Substitutions in a minibinder against a Weissella cibaria RusA endonuclease

Target, a RusA family crossover junction endodeoxyribonuclease (possibly one domain of it): MAYINLTFEIEPVQQQRPRHTKFSSKPHDPVQTRNFKSLLKGMAAMAMIRKGYPKLSGPILYRVAFYRSIPKSWSKKKQKAAHELIEPVVTTPDTDNYVKSLSDSLNDIVWEDDRTVVGFSAIKAYSEQPRIVIEAWNPTHEDILSFIPRENADE

Starting minibinder, 75 residues: MREEALKFLEEFVEDAKKEFGLVFKLESLPFKDDEVTAFFITEDGIRFLIYLHYNEDENDFDVTLRPRNDDEEEE

Computed backbone of the complex, before any changes:
Amino acid sequence: MAYINLTFEIEPVQQQRPRHTKFSSKPHDPVQTRNFKSLLKGMAAMAMIRKGYPKLSGPILYRVAFYRSIPKSWSKKKQKAAHELIEPVVTTPDTDNYVKSLSDSLNDIVWEDDRTVVGFSAIKAYSEQPRIVIEAWNPTHEDILSFIPRENADE
Amino acid sequence: MREEALKFLEEFVEDAKKEFGLVFKLESLPFKDDEVTAFFITEDGIRFLIYLHYNEDENDFDVTLRPRNDDEEEE
Repeated sequence: MAYINLTFEIEPVQQQRPRHTKFSSKPHDPVQTRNFKSLLKGMAAMAMIRKGYPKLSGPILYRVAFYRSIPKSWSKKKQKAAHELIEPVVTTPDTDNYVKSLSDSLNDIVWEDDRTVVGFSAIKAYSEQPRIVIEAWNPTHEDILSFIPRENADE
Repeated sequence: MREEALKFLEEFVEDAKKEFGLVFKLESLPFKDDEVTAFFITEDGIRFLIYLHYNEDENDFDVTLRPRNDDEEEE
């Protein structure tokens, strides 16, 4: 039963939209997106090596938090609310954009294959320490059941 | 401390290639006081920094990575 917990001290990057070129209608990844993914790969490899974590195989669940820096232009009251996790992140980028970049970067480094990820939870939040925190593990049956939405029970 | 930091970085580069097939090339390794800054480039040309600071309490390095802009000076 393997478990990993990693922190990447990096500002989560806004995913830039793919750009079209003069000679193609198909989008391609912007340079900033490729840089972020490559950096995350290096950070993940370093962390796995340093912690002695084996690459996860089998079914995987993970939890991830994307901590954005608190805007300096906000009032002190709003900055404090953000610091205390009272003010949620309700601006772009969307949480799924962060997850896609993370998943692409961690594939074949933290886990063998994205197909083995059977579920995840993700949240964006503010922090004075911008970072990405992920924990991933091989789940028990009870762990999987806890991820399944509750349904109304018939009386 | 310099030799220890260099050994750490060489082992990281070797392990990253062996374990994950990732190739990192060390561009430069400036030393300043108690801190080592390593400048790396990936095969696809992405540049980043590794900061090493020796943590005496844990007898190991504190390691920080961050991206480096193409315009930042190499030292």

The site lay along a helical stretch of the target from Asn35 to Arg50, bordered by loop residues Glu9, Ile10, Tyr53 to Lys55, Asp108 and Ile109. All structures and binding effects here are model predictions, not experimental findings. Substitutions were made in the binder, and each variant was compared with the parent sequence, meaning the best design up to that point.

Variant 1. E19R replaced a glutamate in the binder's first helix. Its earlier contacts were unknown, because the starting design could not be placed reliably on the target. Predicted binding was stronger than that of the start, and E19R was carried forward. Arg19 formed a hydrogen bond to the backbone of target Tyr53. Arginine is long and, unlike glutamate, can donate to a backbone carbonyl, which may have helped fix the binder in place.

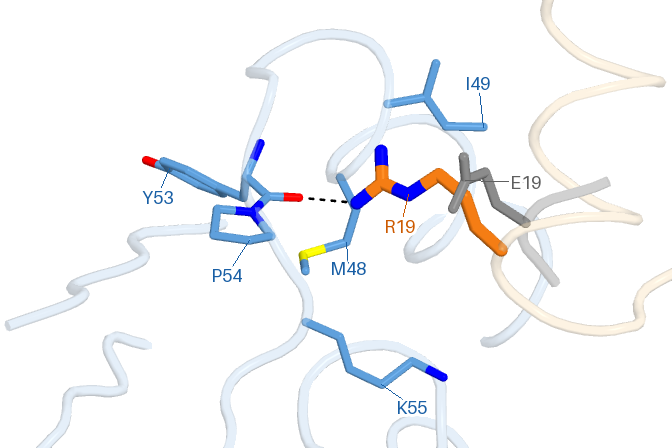
E19R near target Ile49, Tyr53 and Lys55, with the old side chain gray, the new one orange and target residues blue. Throughout, dashed lines are the polar contacts of just the one model drawn; some don't hold up in repeat predictions, and the text doesn't count them.

Variant 2. F12Y+F48Y added hydroxyls to two phenylalanines. Phe12, in the helix, had rested on target Met46 and Ile49, while Phe48, in strand 3, had grazed target Leu39. The change was modelled as stabilizing for binding, and both substitutions were kept. The pose shifted: Tyr12 hydrogen-bonded to the backbone of target Met46 and also reached Arg50, while Tyr48 bonded to the backbone of target Ser38 and Leu39 and lay against Leu39 and Gly42. Binder Phe24 gained contact with target Met46 as binder Ile50 lost it. Tyrosine probably helped by adding polar anchoring to ring packing, though neither substitution was tested alone.

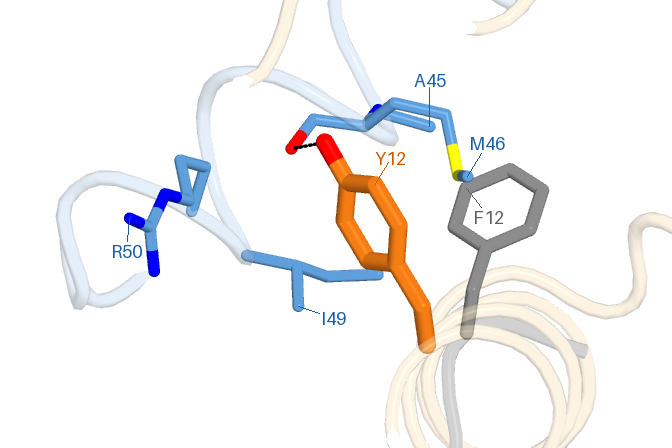
F12Y beside target Met46, Ile49 and Arg50.

Variant 3. F24M+F61Y+D70G+D71A altered two strands and a loop. Phe24, in strand 1, had contacted target Met46, the backbone of Phe61 in strand 4 had bonded to target Arg50, and neither loop aspartate had a lasting contact. The computed verdict was greatly reduced binding. Met24 and Tyr61 preserved the old interactions, and binder Phe40 and Tyr48 even gained contact with target Met46, so the contacts did not explain the loss.

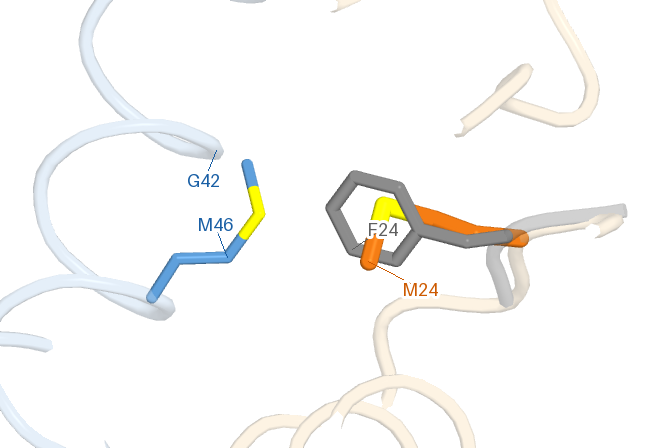
F24M beside target Gly42 and Met46.

Variant 4. F24H alone changed the ring that lay on target Met46. Binding was predicted to be far weaker than that of the parent sequence, and the model no longer settled on a pose. Histidine is smaller and more polar than phenylalanine, and was probably a poor partner for this nonpolar patch.

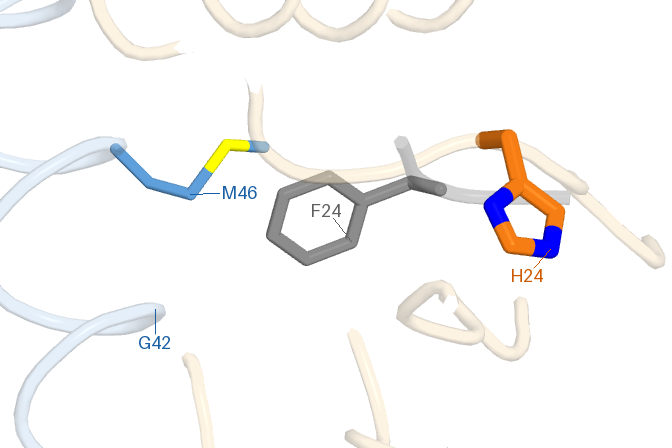
F24H with target Gly42 and Met46.

Variant 5. A16V+F24Y enlarged helix residue Ala16, which had lightly touched target Met46 and Ile49, and added a hydroxyl to Phe24, which had rested on target Met46. The pair was modelled as destabilizing for binding. Val16 packed against target Ala45, Met46 and Ile49, but Tyr24 left Met46 and only brushed Lys41 and Gly42. Binder Ile46 also lost target Ser38 and Leu39. The added bulk may have disturbed the strands' fit by more than the helix gained.

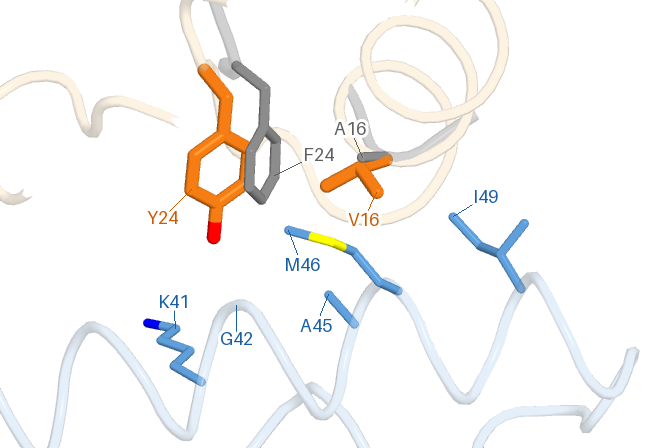
A16V and F24Y among target Lys41, Gly42, Ala45, Met46 and Ile49.

Variant 6. I46M+N69S changed Ile46 in strand 3, which had lain against target Asn35, Ser38 and Leu39, and loop residue Asn69, which had grazed target Gln32. The predicted verdict was improved binding, and both substitutions entered the parent sequence. Binder Met46 kept the same partners, and Ser69 had no persistent contact. Binder Pro67 gained target Ile10, while binder Asp44 lost a hydrogen bond to target Ser38. Flexible, unbranched methionine may have fitted the helix surface better, but its effect could not be separated from that of N69S.

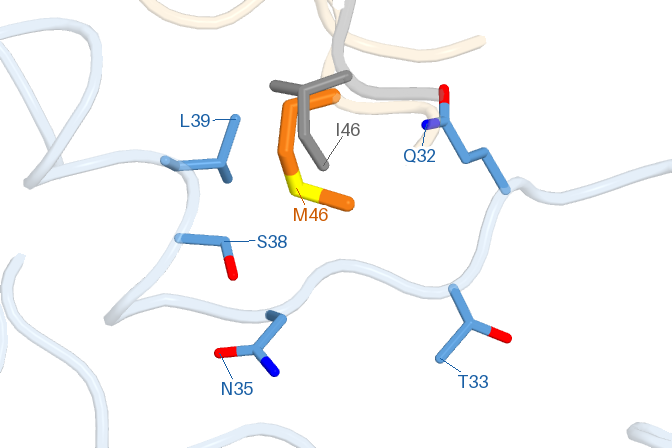
I46M beside target Asn35, Ser38 and Leu39.

Variant 7. F61A+D70E removed the ring of Phe61, whose backbone had bonded to target Arg50, and lengthened Asp70, which had skimmed target Pro30. Modelled binding was far weaker than that of the parent sequence, with no reliable placement. Alanine can make the same backbone bond, so the ring may have been supporting the binder's own structure. Position 70, however, changed both here and in variant 3, leaving the cause open.

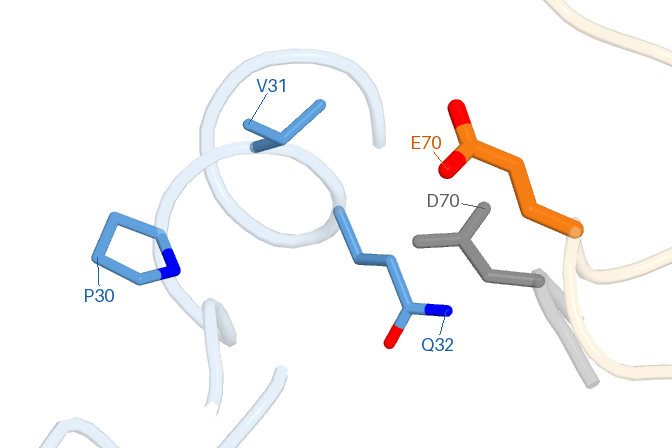
D70E near target Pro30, Val31 and Gln32.

Variant 8. D62E lengthened an acidic side chain in strand 4 that had no sustained contact with the target. The change was predicted to be destabilizing for binding. Glu62 made no steady contact either, and the interface offered no explanation.

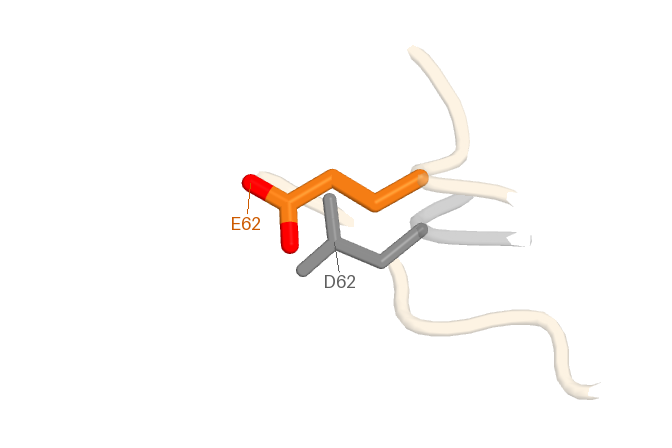
D62E, with no target residue near enough to be drawn.

Variant 9. F24W+S69W put tryptophan in place of Phe24, which by then covered target Gly42 and Met46, and of Ser69, which had no stable partner. The computed verdict was sharply reduced binding, and the pose became uncertain. The larger ring may not have fitted against the target helix at position 24, although Trp69 could also have been responsible.

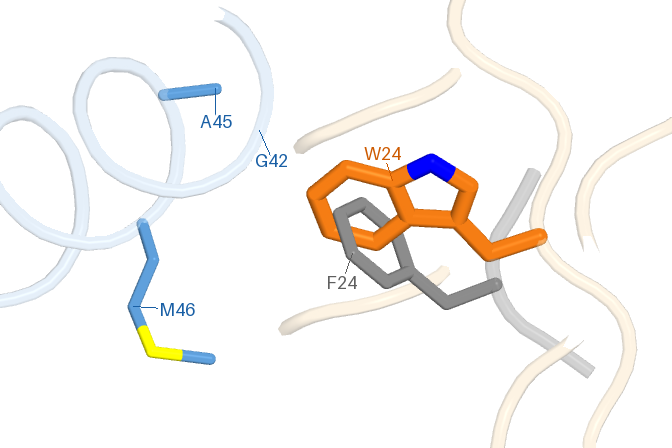
F24W with target Gly42, Ala45 and Met46.

Variant 10. R47N+Y48Q changed neighbors in strand 3. Arg47 had brushed target Gln32 and Leu39, while Tyr48 had bonded to the backbone of target Ser38 and Leu39 and covered Leu39, Gly42 and Met43. Predicted binding fell far below that of the parent sequence. In a shifted pose, Asn47 made no lasting contact and Gln48 retained only the bond to Ser38. Binder Tyr12 also lost its hydrogen bond. Glutamine could apparently supply a polar group but not the ring's broad packing surface, though R47N may have contributed too.

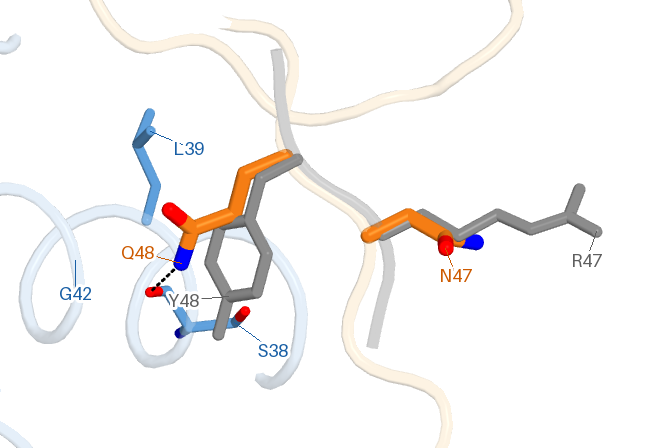
Y48Q and R47N with target Ser38, Leu39 and Gly42, the old binder overlaid on the new pose.

Variant 11. R47A+T64V replaced Arg47, with its light contacts to target Gln32 and Leu39, and Thr64 in strand 4, which had grazed target Glu9. The pair was modelled as strongly destabilizing for binding. Neither new residue engaged the target steadily, and binder Phe24 lost target Gly42 while Phe20 gained target Lys55. These modest changes did not account for so large a drop.

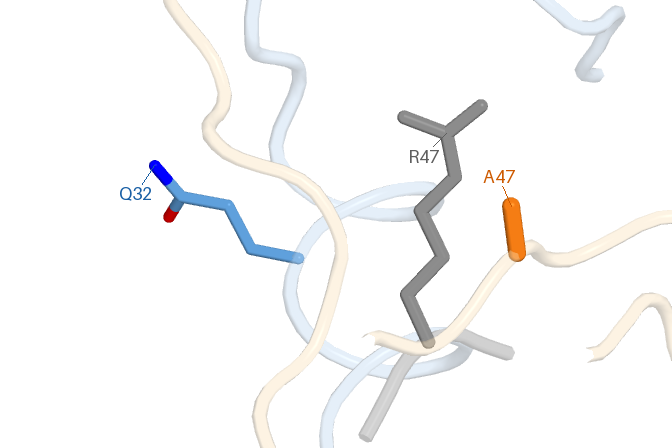
R47A near target Gln32.

Variant 12. R47H+S69E exchanged Arg47, at the fringe of target Gln32 and Leu39, and placed an acid at Ser69, which had no regular contact. The predicted verdict was greatly reduced binding, and no dependable pose emerged. All three replacements of Arg47 had now fared badly, suggesting a role for its charge or length, but each had come with another substitution.

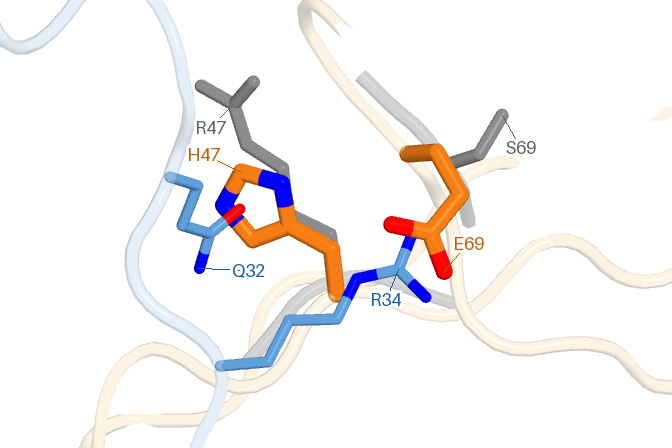
R47H and S69E near target Gln32 and Arg34, the variant overlaid on the earlier design's pose.

Variant 13. D15V+M46V put valine at helix residue Asp15, which had leaned on target Ile49, and at binder Met46, which had spanned target Asn35, Ser38 and Leu39. Computed binding was much weaker than that of the parent sequence. Val15 still met Ile49, but the pose moved and Val46 traded Leu39 for target Arg34. Binder Tyr12 shifted its hydrogen bond from target Met46 to Gly42, and Phe24 lost target Met46. Valine was perhaps too short at position 46 to hold the alignment, though D15V was not tested separately.

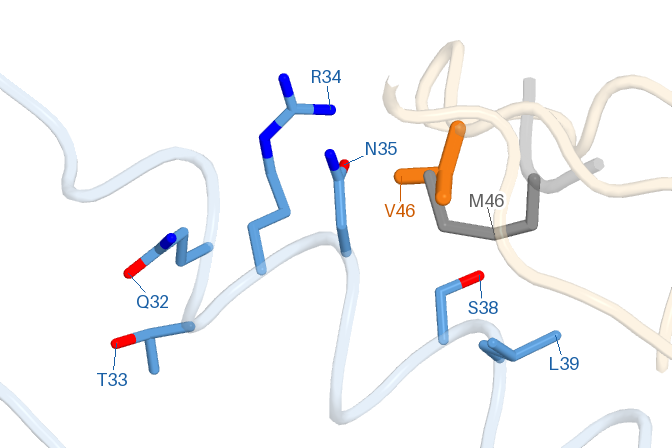
M46V near target Arg34, Asn35, Ser38 and Leu39.

Variant 14. A16G+D44N+V63L+R66M touched the helix, a loop and strand 4. Val63 had packed against target Arg50. The others had made only glancing contacts: Ala16 with target Met46 and Ile49, Asp44 with Ser38, and Arg66 with Glu9 and Met43. The set was predicted to be strongly destabilizing for binding, and the binder could not be positioned with confidence. Glycine may have loosened the helix, or Met66 may have forfeited an attraction to Glu9, but no single cause could be assigned.

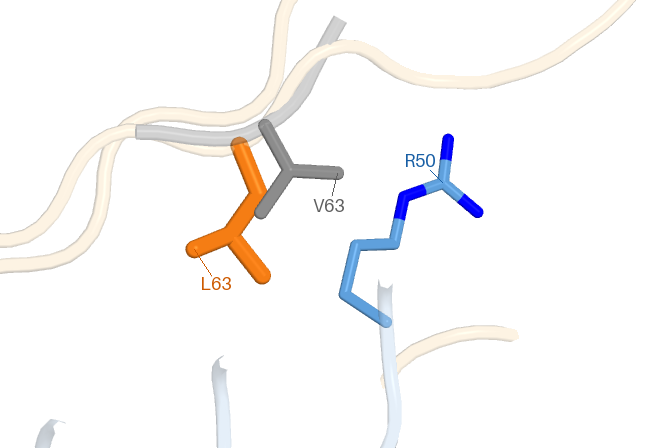
V63L beside target Arg50, the variant overlaid on the earlier design's pose.

Variant 15. Y12L+L22I+I50V+L65V introduced four aliphatic residues. Tyr12 had bonded to the backbone of target Met46 and contacted Met46, Ile49 and Arg50, and loop residue Leu22 had skimmed target Lys41, Gly42 and Ala45. In the strands, Ile50 had grazed target Met46, and Leu65 had lain on target Met43 and Met46. The modelled verdict was improved binding, and all four were kept. Leu12 held target Met46 and Ile49 without the hydrogen bond, and Ile22 settled on target Lys41. Val50, Val65 and now Tyr48 all packed against target Met46. Smaller side chains may have let the binder close more snugly around that methionine, and the Tyr12 hydroxyl appeared dispensable in this combination.

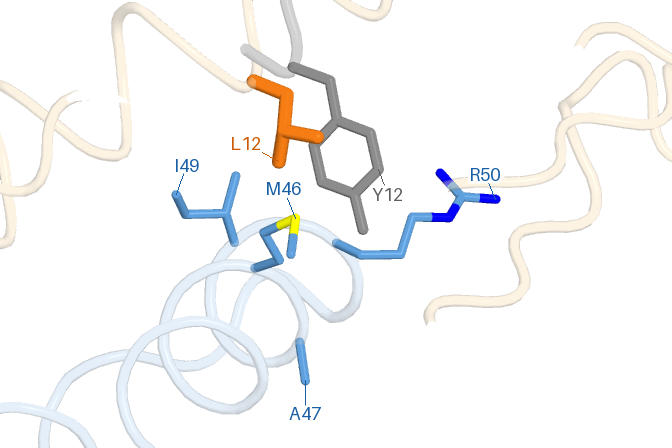
Y12L beside target Met46, Ile49 and Arg50.

Variant 16. F8L+D60S changed two partners of target Arg50: helix residue Phe8 had packed against it, and Asp60 in strand 4 had formed a salt bridge with it. Predicted binding was on par with that of the parent sequence, which was retained. Leu8 only brushed Arg50, and Ser60 had no steady contact. These interactions may have been worth little, as is common for exposed salt bridges.

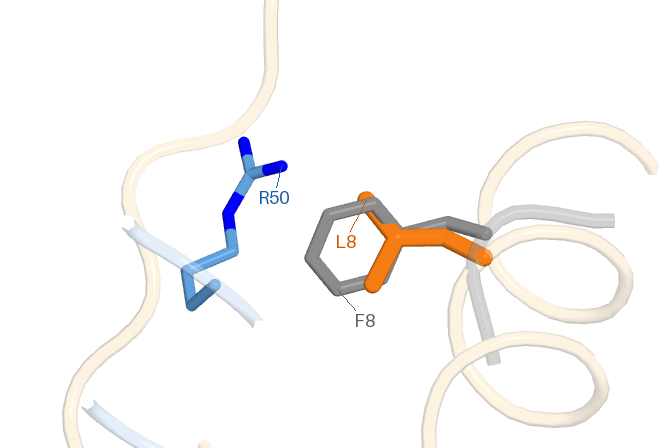
F8L beside target Arg50.

The best design overall was variant 15, which had a confidently modelled interface and far better predicted binding than the start. It carried F12L+E19R+L22I+I46M+F48Y+I50V+L65V+N69S.

Final sequence: MREEALKFLEELVEDAKKRFGIVFKLESLPFKDDEVTAFFITEDGMRYLVYLHYNEDENDFDVTVRPRSDDEEEE

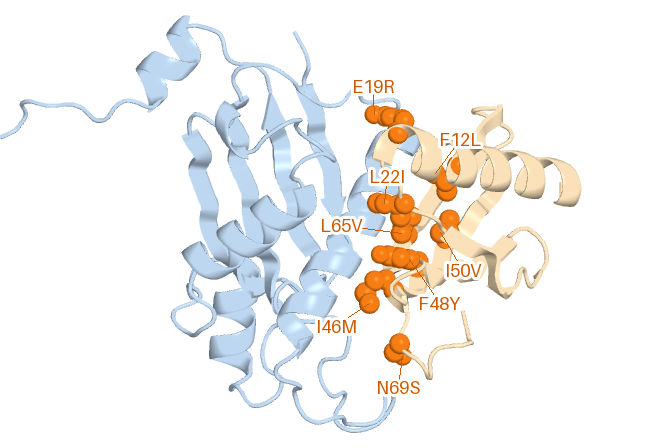
The final complex, with the target pale blue, the binder pale orange and side chains that differ from the start as orange spheres.

The predictions favored a close nonpolar fit around target Met46, supplied by binder Leu12, Phe24, Tyr48, Val50 and Val65. Position 24 did best as phenylalanine, while compact aliphatic residues suited 12, 50 and 65 together. Position 48 favored tyrosine, which offered both packing and hydrogen bonds to the target backbone at Ser38 and Leu39, and position 46 favored a long nonpolar side chain reaching target Leu39. Binder Phe20 covered target Ala45, Met48, Ile49 and Ile109, and Pro67 met target Ile10, Leu39 and Met43, though neither was varied.

At the edges, the predictions favored Arg19 reaching the backbone of target Tyr53. Binder Arg66 paired with target Glu9, and the Phe61 backbone bonded to target Arg50, whereas the Phe8 and Asp60 contacts with Arg50 seemed optional. The clearest substitutions to avoid were F24H and D62E, each unfavorable alone. On the weaker evidence of combined substitutions, the predictions also disfavored other replacements of Phe24, glutamine at 48, valine at 46, and changes to Arg47 or Phe61.